The target is an OsmC family peroxiredoxin from the Terrabacteria group.

Target sequence: MSAPSRLRYEVRAELSAGGRAVVQAGSTAISFDASAEPESALPGPADLLAAALAACLSKNIERFSHILEFRYRRAMVRVEVERQQSPPRIARSHYVIQIDTEESDRRLELLHLNLRRHGTISNTLAASGELSGELTRWGDPSEPG

Starting minibinder: SKEKEKELFKLIEELENEHKEIMEEILKELGLDEDYDVSVLAALIEDNEEIGEEEYGIKITLRHRKTGNEIIIYLIYRHQR

Predicted structure:
């Protein structure tokens, strides 16, 4: 039997009546809100999608840091997604990346350029809606749009 | 510009595809194509607009399917526009 391809992913969710739910992803269980209520302390589906984009960007920061020899100490990735009602889908996604690094501003620009090109989740969202974002040095004020 | 960025992304994709194909053929000739997965990532690592030169880093990863051990090859591709 051949090993499974990295091109395929499977997760399993189980819910109880009332909308308590858990999804298994790899060796991890994530509790989430599957209720009919408008608010919950647990993440809903849109929050999980935003988290997937944040994870995608985080993973690619690390990947590209190796090929660019980009040295950094830490990064913060914040993601906001905006739903539309008709048809229901994510219309806009916006990310803010802050990187704690002594690399030059030009090198931050190169990192961001490569991130804009690459990413399964980011490219998926950009194909169906608007994707925008910023990458700045940690501690610098973010500029709008 | 956006047209320049689009052309750059196209070149990066071409570099990735070309190097993956070459490496897969080498593995097949060595009888190792069933033992290793090939992945390739390319990135713009330097851009000198004054002389029209770009440098691309190309990372080729051979991952052994049973052990997970990796052989990593880094290449530099210099492109003159």
């Amino acid at each position: 039997m051949s090993a499974p391809s990295r091109l395929r992913y499977e997760v399993r969710a189980e819910l109880s009546a009332g909308g308590r739910a858990v999804v298994q992803a790899g060796s991890t269980a994530i509790s989430f809100d599957a209720s009919a209520e408008p608010e919950s302390a647990l993440p809903g589906p849109a929050d999980l999608l935003a988290a997937a984009l944040a994870a995608c960007l985080s993973k690619n920061i690390e990947r590209f840091s190796h090929i660019l020899e980009f040295r950094y100490r830490r990064a913060m990735v914040r993601v906001e997604v905006e739903r539309q009602q008709s048809p229901p889908r994510i219309a806009r996604s916006h990310y803010v990346i802050q990187i704690d690094t002594e690399e030059s501003d030009r090198r931050l620009e190169l990192l961001h350029l490569n991130l804009r090109r690459h990413g399964t989740i980011s490219n998926t969202l950009a194909a169906s809606g608007e994707l925008s974002g910023e990458l700045t040095r940690w501690g610098d004020p973010s500029e709008p749009g | 510009s956006k047209e320049k960025e689009k052309e750059l992304f196209k070149l990066i994709e071409e570099l990735e595809n070309e190097h993956k194909e070459i490496m897969e053929e080498i593995l097949k000739e060595l009888g190792l194509d069933e033992d290793y997965d090939v992945s390739v990532l390319a990135a713009l690592i330097e851009d000198n607009e004054e002389i029209g030169e770009e440098e691309y880093g190309i990372k080729i990863t051979l991952r052994h399917r049973k052990t997970g051990n990796e052989i990593i090859i880094y290449l530099i591709y210099r492109h003159q526009r």

Every structure and binding outcome here was computed rather than measured.

## Trial 1: L41→M and K59→R

At first pass, L41→M with K59→R seemed to hurt predicted binding badly. L41, on the binder's first strand, had rested against target R63, F64 and H118, while K59, on the second strand, only grazed target I67. The variant could not be placed reliably on the target, so there were no new contacts to read, and neither replacement could be blamed alone. The starting design remained the baseline.

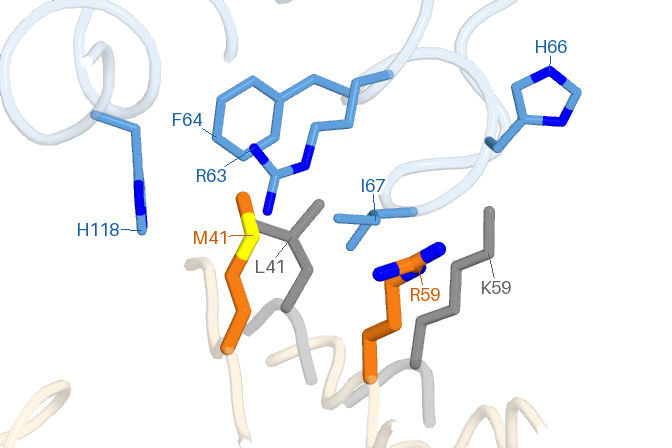
L41→M and K59→R near target R63, F64, H66, I67 and H118, with old side chains gray, new ones orange and target residues blue. Each close-up shows one of several predicted models, with close polar atoms joined by dashes; the discussion ignores those that don't recur across predictions.

## Trial 2: A43→M

A43→M was evaluated for its effect on binding, and the prediction was unfavorable. The first-strand alanine had sat against target F64 and I67, and methionine reached L68 and N114 as well. Binder A42 gained a backbone hydrogen bond to target H118, but binder L41 lost its packing against target R63 and F64. The longer side chain probably made its contacts at its neighbor's expense, and it was dropped.

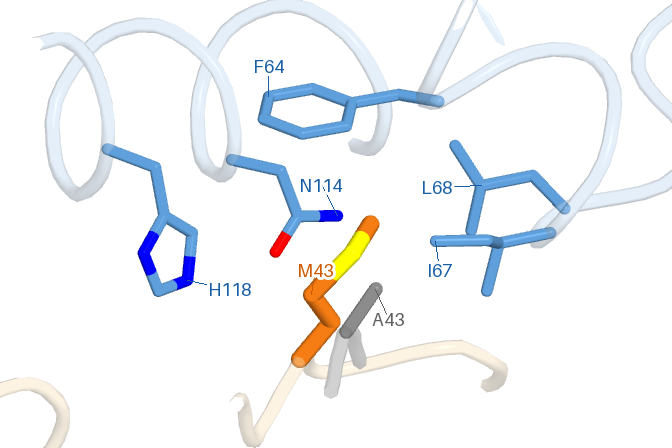
A43→M among target F64, I67, L68, N114 and H118.

## Trial 3: E5→W

Under E5→W, the interface was predicted to become far weaker. E5, on the binder's first helix, had lain against target L113 and formed a salt bridge with R116. With tryptophan, no dependable arrangement of the complex emerged. Losing the charge pair and having to fit a bulky ring were both plausible causes, though neither could be checked against contacts. The baseline kept E5.

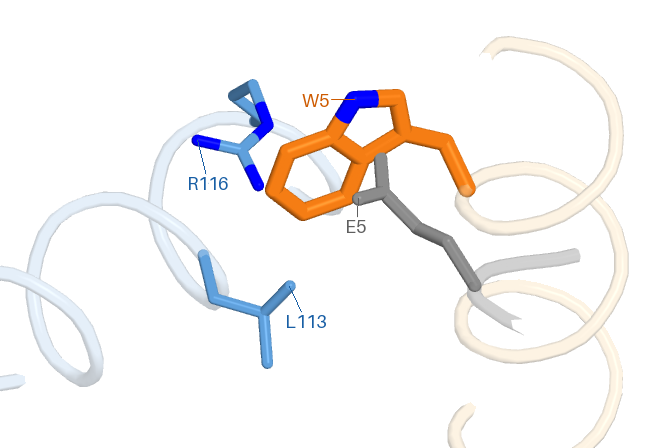
E5→W beside target L113 and R116, with the variant superimposed on the earlier design's pose.

## Trial 4: K59→I

A first look at K59→I suggested that it helped predicted binding. Where lysine had only brushed target I67, isoleucine packed against it, and the binder shifted. Binder A42 gained a backbone hydrogen bond to target H118, while binder L41 let go of target R63 and binder A43 of target F64.

That hydrogen bond had also appeared with the unfavorable A43→M, so the likelier explanation was that I67 now had a nonpolar partner in place of a charged one. This variant became the baseline.

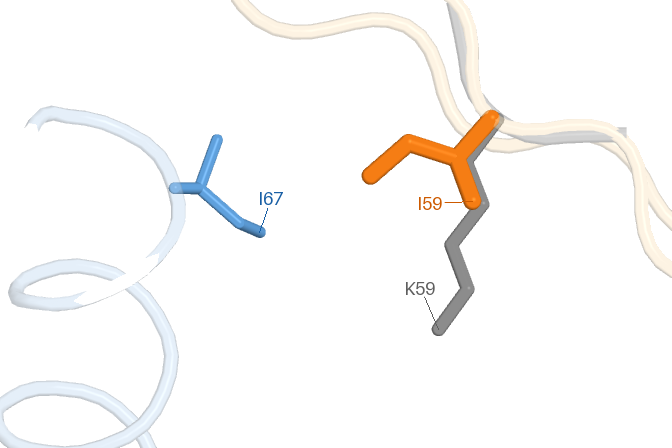
K59→I beside target I67, with the old binder superimposed on the new pose.

## Trial 5: L44→I

When L44→I was assessed for binding, the computed call was neutral. Both isomers, on the first strand, lay against target L110 and L113 and made a backbone hydrogen bond to N114. Elsewhere, binder E5 took over from L8 against target L113, and binder A43 regained target F64. The patch seemed to accept either branching pattern, and the baseline kept leucine.

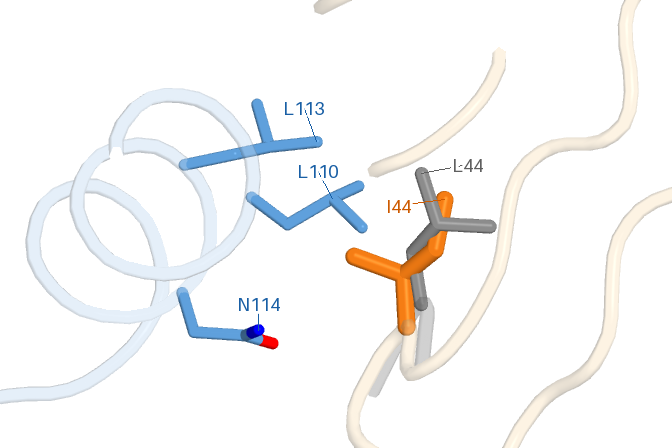
L44→I with target L110, L113 and N114.

## Trial 6: K66→F

With K66→F, the modelled interface became neither stronger nor weaker. This binder loop position made no lasting contact with the target as either lysine or phenylalanine. An aromatic ring generally needs a surface to bury itself against, and it apparently found none here. The replacement was set aside.

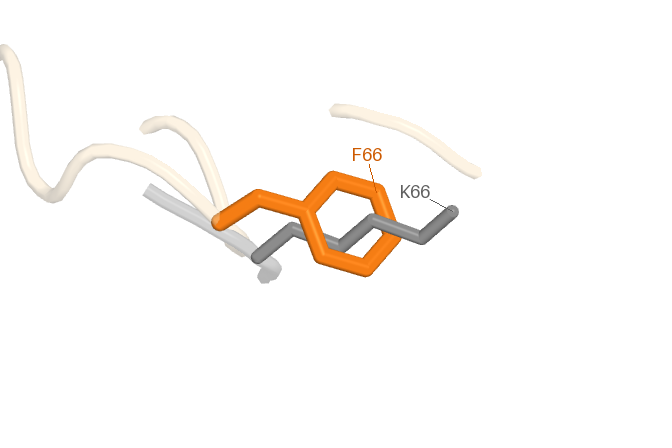
K66→F, with no target residue close enough to be drawn.

## Trial 7: I45→K

On a quick reading of the prediction, I45→K seemed binding-neutral. The first-strand isoleucine had packed against target L68. Lysine kept that contact, adding packing and a salt bridge with target E69 and a backbone hydrogen bond to R107. As the pose shifted, binder A43 met target F64, binder E46 paired with R107, and binder Y74 hydrogen-bonded to the backbone of target I67, while binder D47 lost its backbone bond to target R106.

The cost of stripping water from polar groups may have cancelled the gains. The baseline was unchanged.

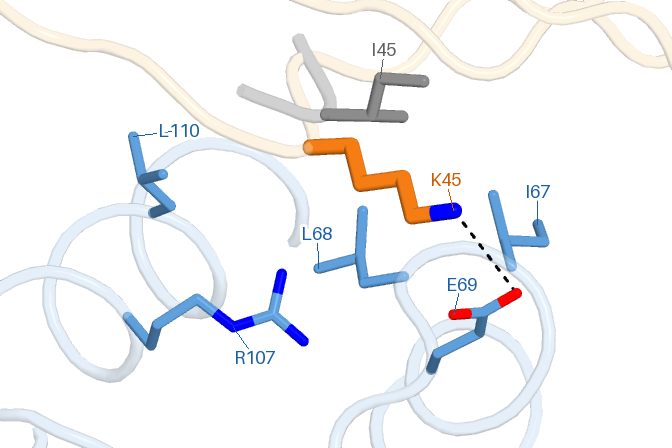
I45→K among target I67, L68, E69, R107 and L110.

## Trial 8: L8→I and G57→L

L8→I and G57→L were evaluated together, and the binding prediction was favorable. On the first helix, I8 leaned on target L113 as leucine had. On the second strand, L57 just reached target I67, where glycine had made no persistent contact. The backbone hydrogen bond from binder D47 to target R106 was lost. These small changes did not explain the gain, and neither replacement could be credited alone. Both entered the baseline.

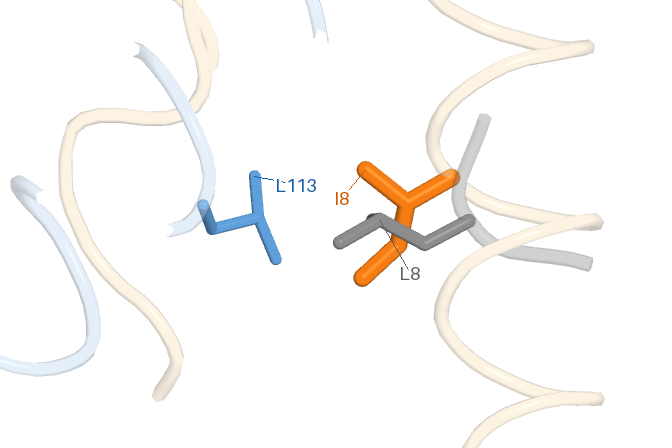
L8→I next to target L113.

## Trial 9: L15→I

Under L15→I, the expected strength of the interface stayed about the same. Although it belonged to the binder's first helix, position 15 had no consistent target contact before or after. Exchanging similar hydrophobic side chains there presumably changed little that the target could sense, and L15 stayed.

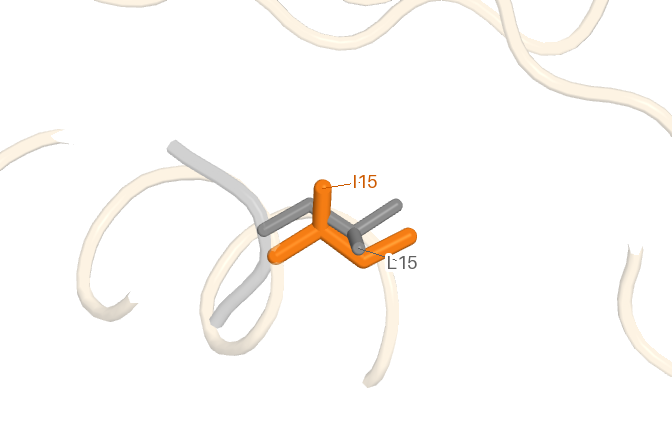
L15→I, with no target residue near enough to show.

## Trial 10: E70→Y

At first pass, E70→Y seemed to leave predicted binding much as it was. Glutamate, on the binder's third strand, had skimmed target S2 and S5. Tyrosine settled against target A3 and P4, and binder T61 also picked up P4. These contacts lay at the target's amino terminus, which may be too mobile to reward extra packing. Tyrosine was not carried forward.

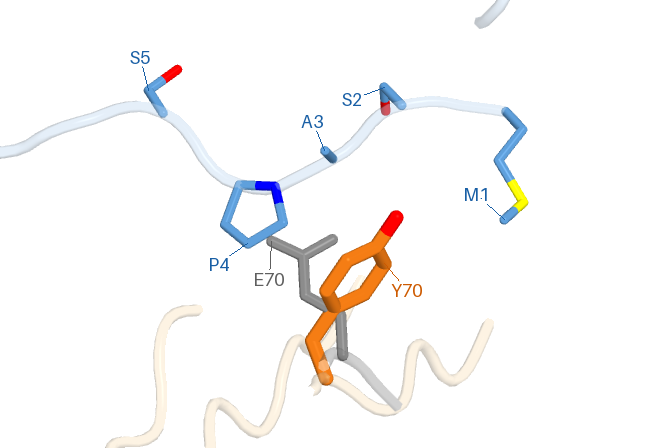
E70→Y alongside target M1, S2, A3, P4 and S5.

## Trial 11: E70→D

E70→D was examined for its effect on binding, and the prediction was neutral. Aspartate kept the negative charge on a shorter side chain and gave up glutamate's glancing contacts with target S2 and S5. Those contacts apparently contributed little, and the baseline stood.

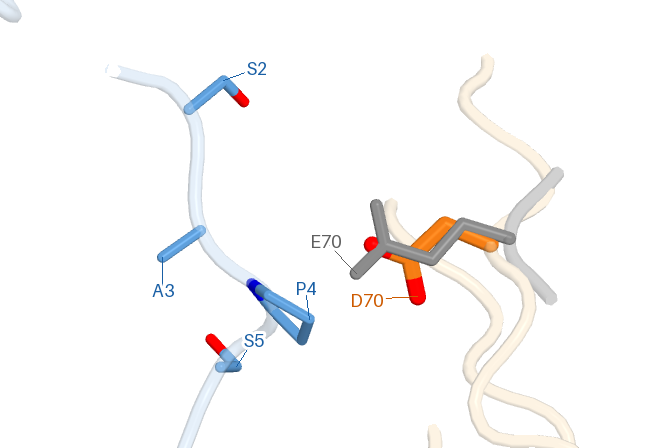
E70→D near target S2, A3, P4 and S5.

## Trial 12: E70→M

With E70→M, the computed interface was about as strong as the baseline's. Methionine removed the charge and, where glutamate had brushed target S2 and S5, found no stable partner. Since acidic, aromatic and flexible nonpolar side chains had all fared alike, position 70 appeared to have little influence. Glutamate was retained.

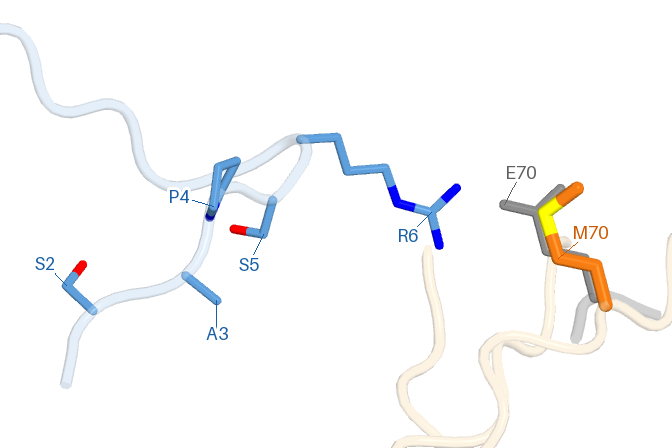
E70→M near target S2, A3, P4, S5 and R6.

## Trial 13: F9→Y and I12→D

A first look at F9→Y with I12→D suggested that the pair hurt predicted binding. On the first helix, Y9 preserved phenylalanine's packing against target L113, R116 and R117, while D12 traded isoleucine's packing on R117 for a salt bridge.

Arginine offers a hydrocarbon stem as well as a charged tip, and nonpolar contact with it may have been worth more than the new charge pair. The tyrosine hydroxyl could also have carried a cost, however. Neither replacement was kept.

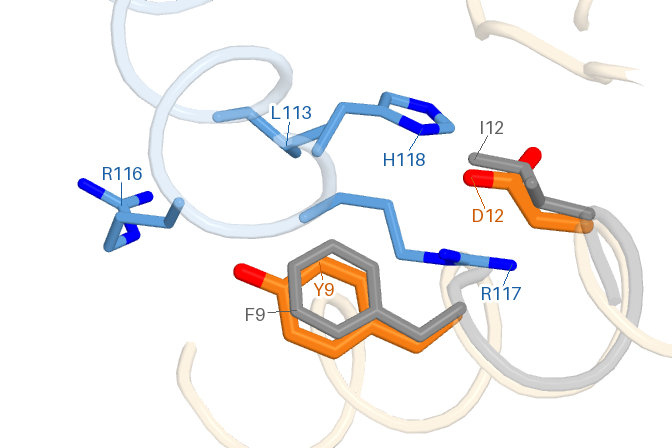
F9→Y and I12→D with target L113, R116, R117 and H118.

## Trial 14: I12→M

I12→M was assessed next, and the computed call on binding was favorable. Methionine lay against target R117 just as isoleucine had, so the contacts alone did not account for the difference. Its longer, unbranched side chain may have followed the arginine more closely, and methionine also tends to suit a helix better than isoleucine does. M12 joined the baseline.

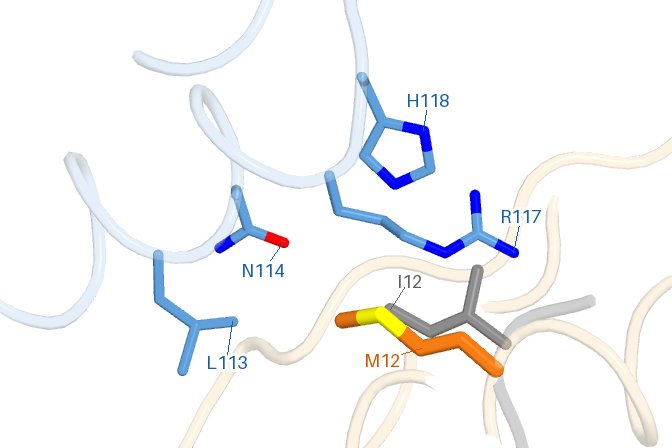
I12→M with target L113, N114, R117 and H118.

## Trial 15: D47→Q

Under D47→Q, the interface was predicted to become neither stronger nor weaker. In the current baseline, first-strand D47 again made its backbone hydrogen bond to target R106, whereas glutamine only grazed that residue. The bond had also disappeared in the favorable eighth trial, so it was probably dispensable. The baseline kept D47.

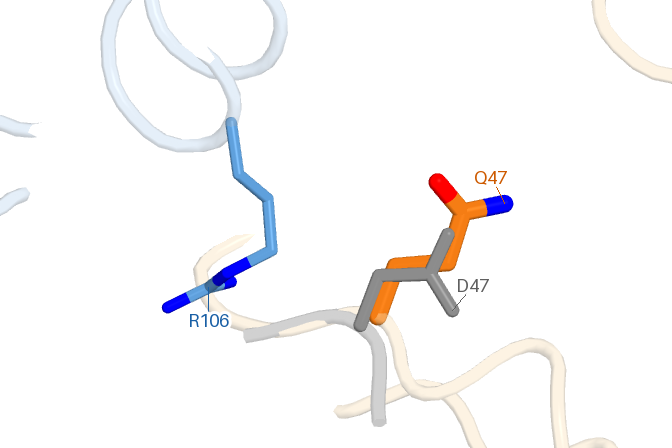
D47→Q beside target R106.

## Trial 16: I59→L

On a quick reading, I59→L seemed neutral for modelled binding. Leucine packed against target I67 from the second strand, as isoleucine had. Taken with the earlier result for lysine, this suggested that the site cared more about hydrophobic character than about where the side chain branched. Isoleucine stayed.

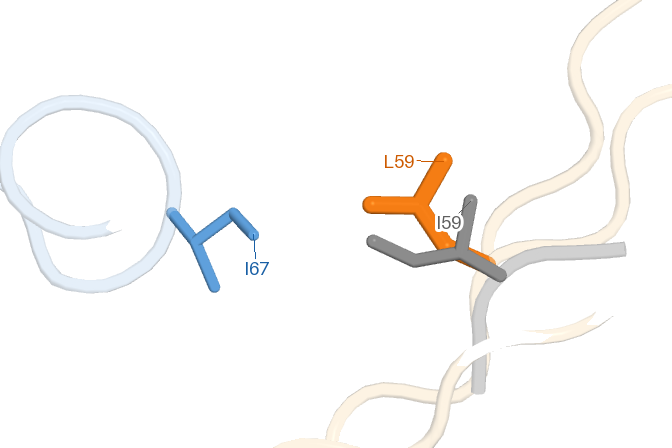
I59→L next to target I67.

## Trial 17: F9→Q and E16→Q

F9→Q and E16→Q were evaluated as a pair, and the binding prediction was strongly unfavorable. F9 had covered target L113, R116 and R117, whereas Q9 packed only against R117 and hydrogen-bonded to the L113 backbone. Farther along the first helix, Q16 lost glutamate's salt bridge to target R117 and merely skimmed R117 and H118.

Binder E5 and M12 gained packing against target L113, but not enough to compensate. Losing the ring, the charge pair or both probably did the damage, and the baseline stood.

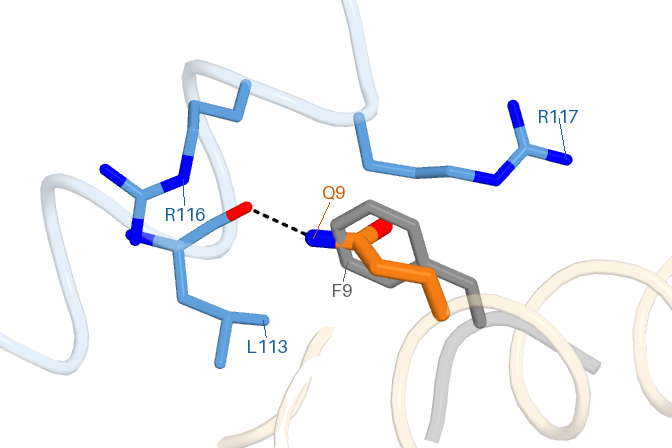
F9→Q with target L113, R116 and R117.

## Trial 18: I45→Y and G68→E

With I45→Y and G68→E, the expected strength of the interface hardly changed. Tyrosine kept the first strand's contact with target L68 and added a hydrogen bond to E69. On the third strand, binder G68 had brushed target P4 and S5, and glutamate made no lasting contact. As with lysine at position 45, reaching target E69 brought no evident benefit, although the paired replacements could have masked each other. Neither was adopted.

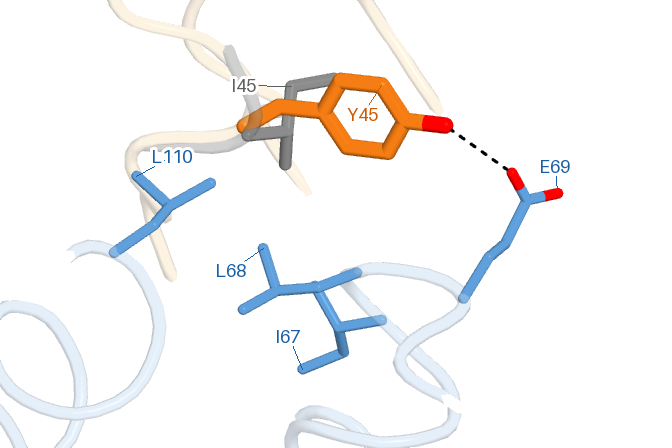
I45→Y among target I67, L68, E69 and L110.

## The final design

The best design carried L8→I, I12→M, G57→L and K59→I. It ranked far above the start in predicted binding, and its interface was modelled with confidence.

Final sequence: SKEKEKEIFKLMEELENEHKEIMEEILKELGLDEDYDVSVLAALIEDNEEIGEEEYLIIITLRHRKTGNEIIIYLIYRHQR

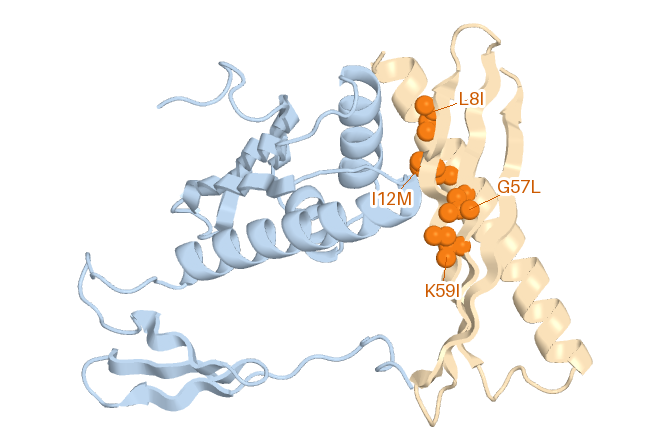
The whole final complex, with the target pale blue, the binder pale orange and side chains that differ from the start as orange spheres.

## What this target wants from a binder

The predictions favored a binder helix that laid nonpolar side chains over target L113, R116 and R117, with an acid at either end of the patch. In the best design, binder I8, F9 and M12 supplied the packing, with methionine preferred to isoleucine at position 12, while binder E5 and E16 paired with target R116 and R117, respectively.

On the strands, the favored arrangement put binder L41 against target F64 and H118, leucine or isoleucine at binder position 44 against target L110 and L113, and either of those side chains at binder position 59 against target I67. Backbone hydrogen bonds tied the first strand to target N114 and H118. Binder position 43 did better as alanine than as methionine, while position 45 reached target L68 with quite different side chains. Binder I8 and L57 were supported only as a pair.

The predictions argued against tryptophan at binder position 5 and against making position 9 more polar together with 12 or 16. They also disfavored the combination of L41→M and K59→R. Extra contacts with target E69 or the target's amino terminus earned no evident gain, and neither did replacements at binder positions 15 and 66, away from the interface.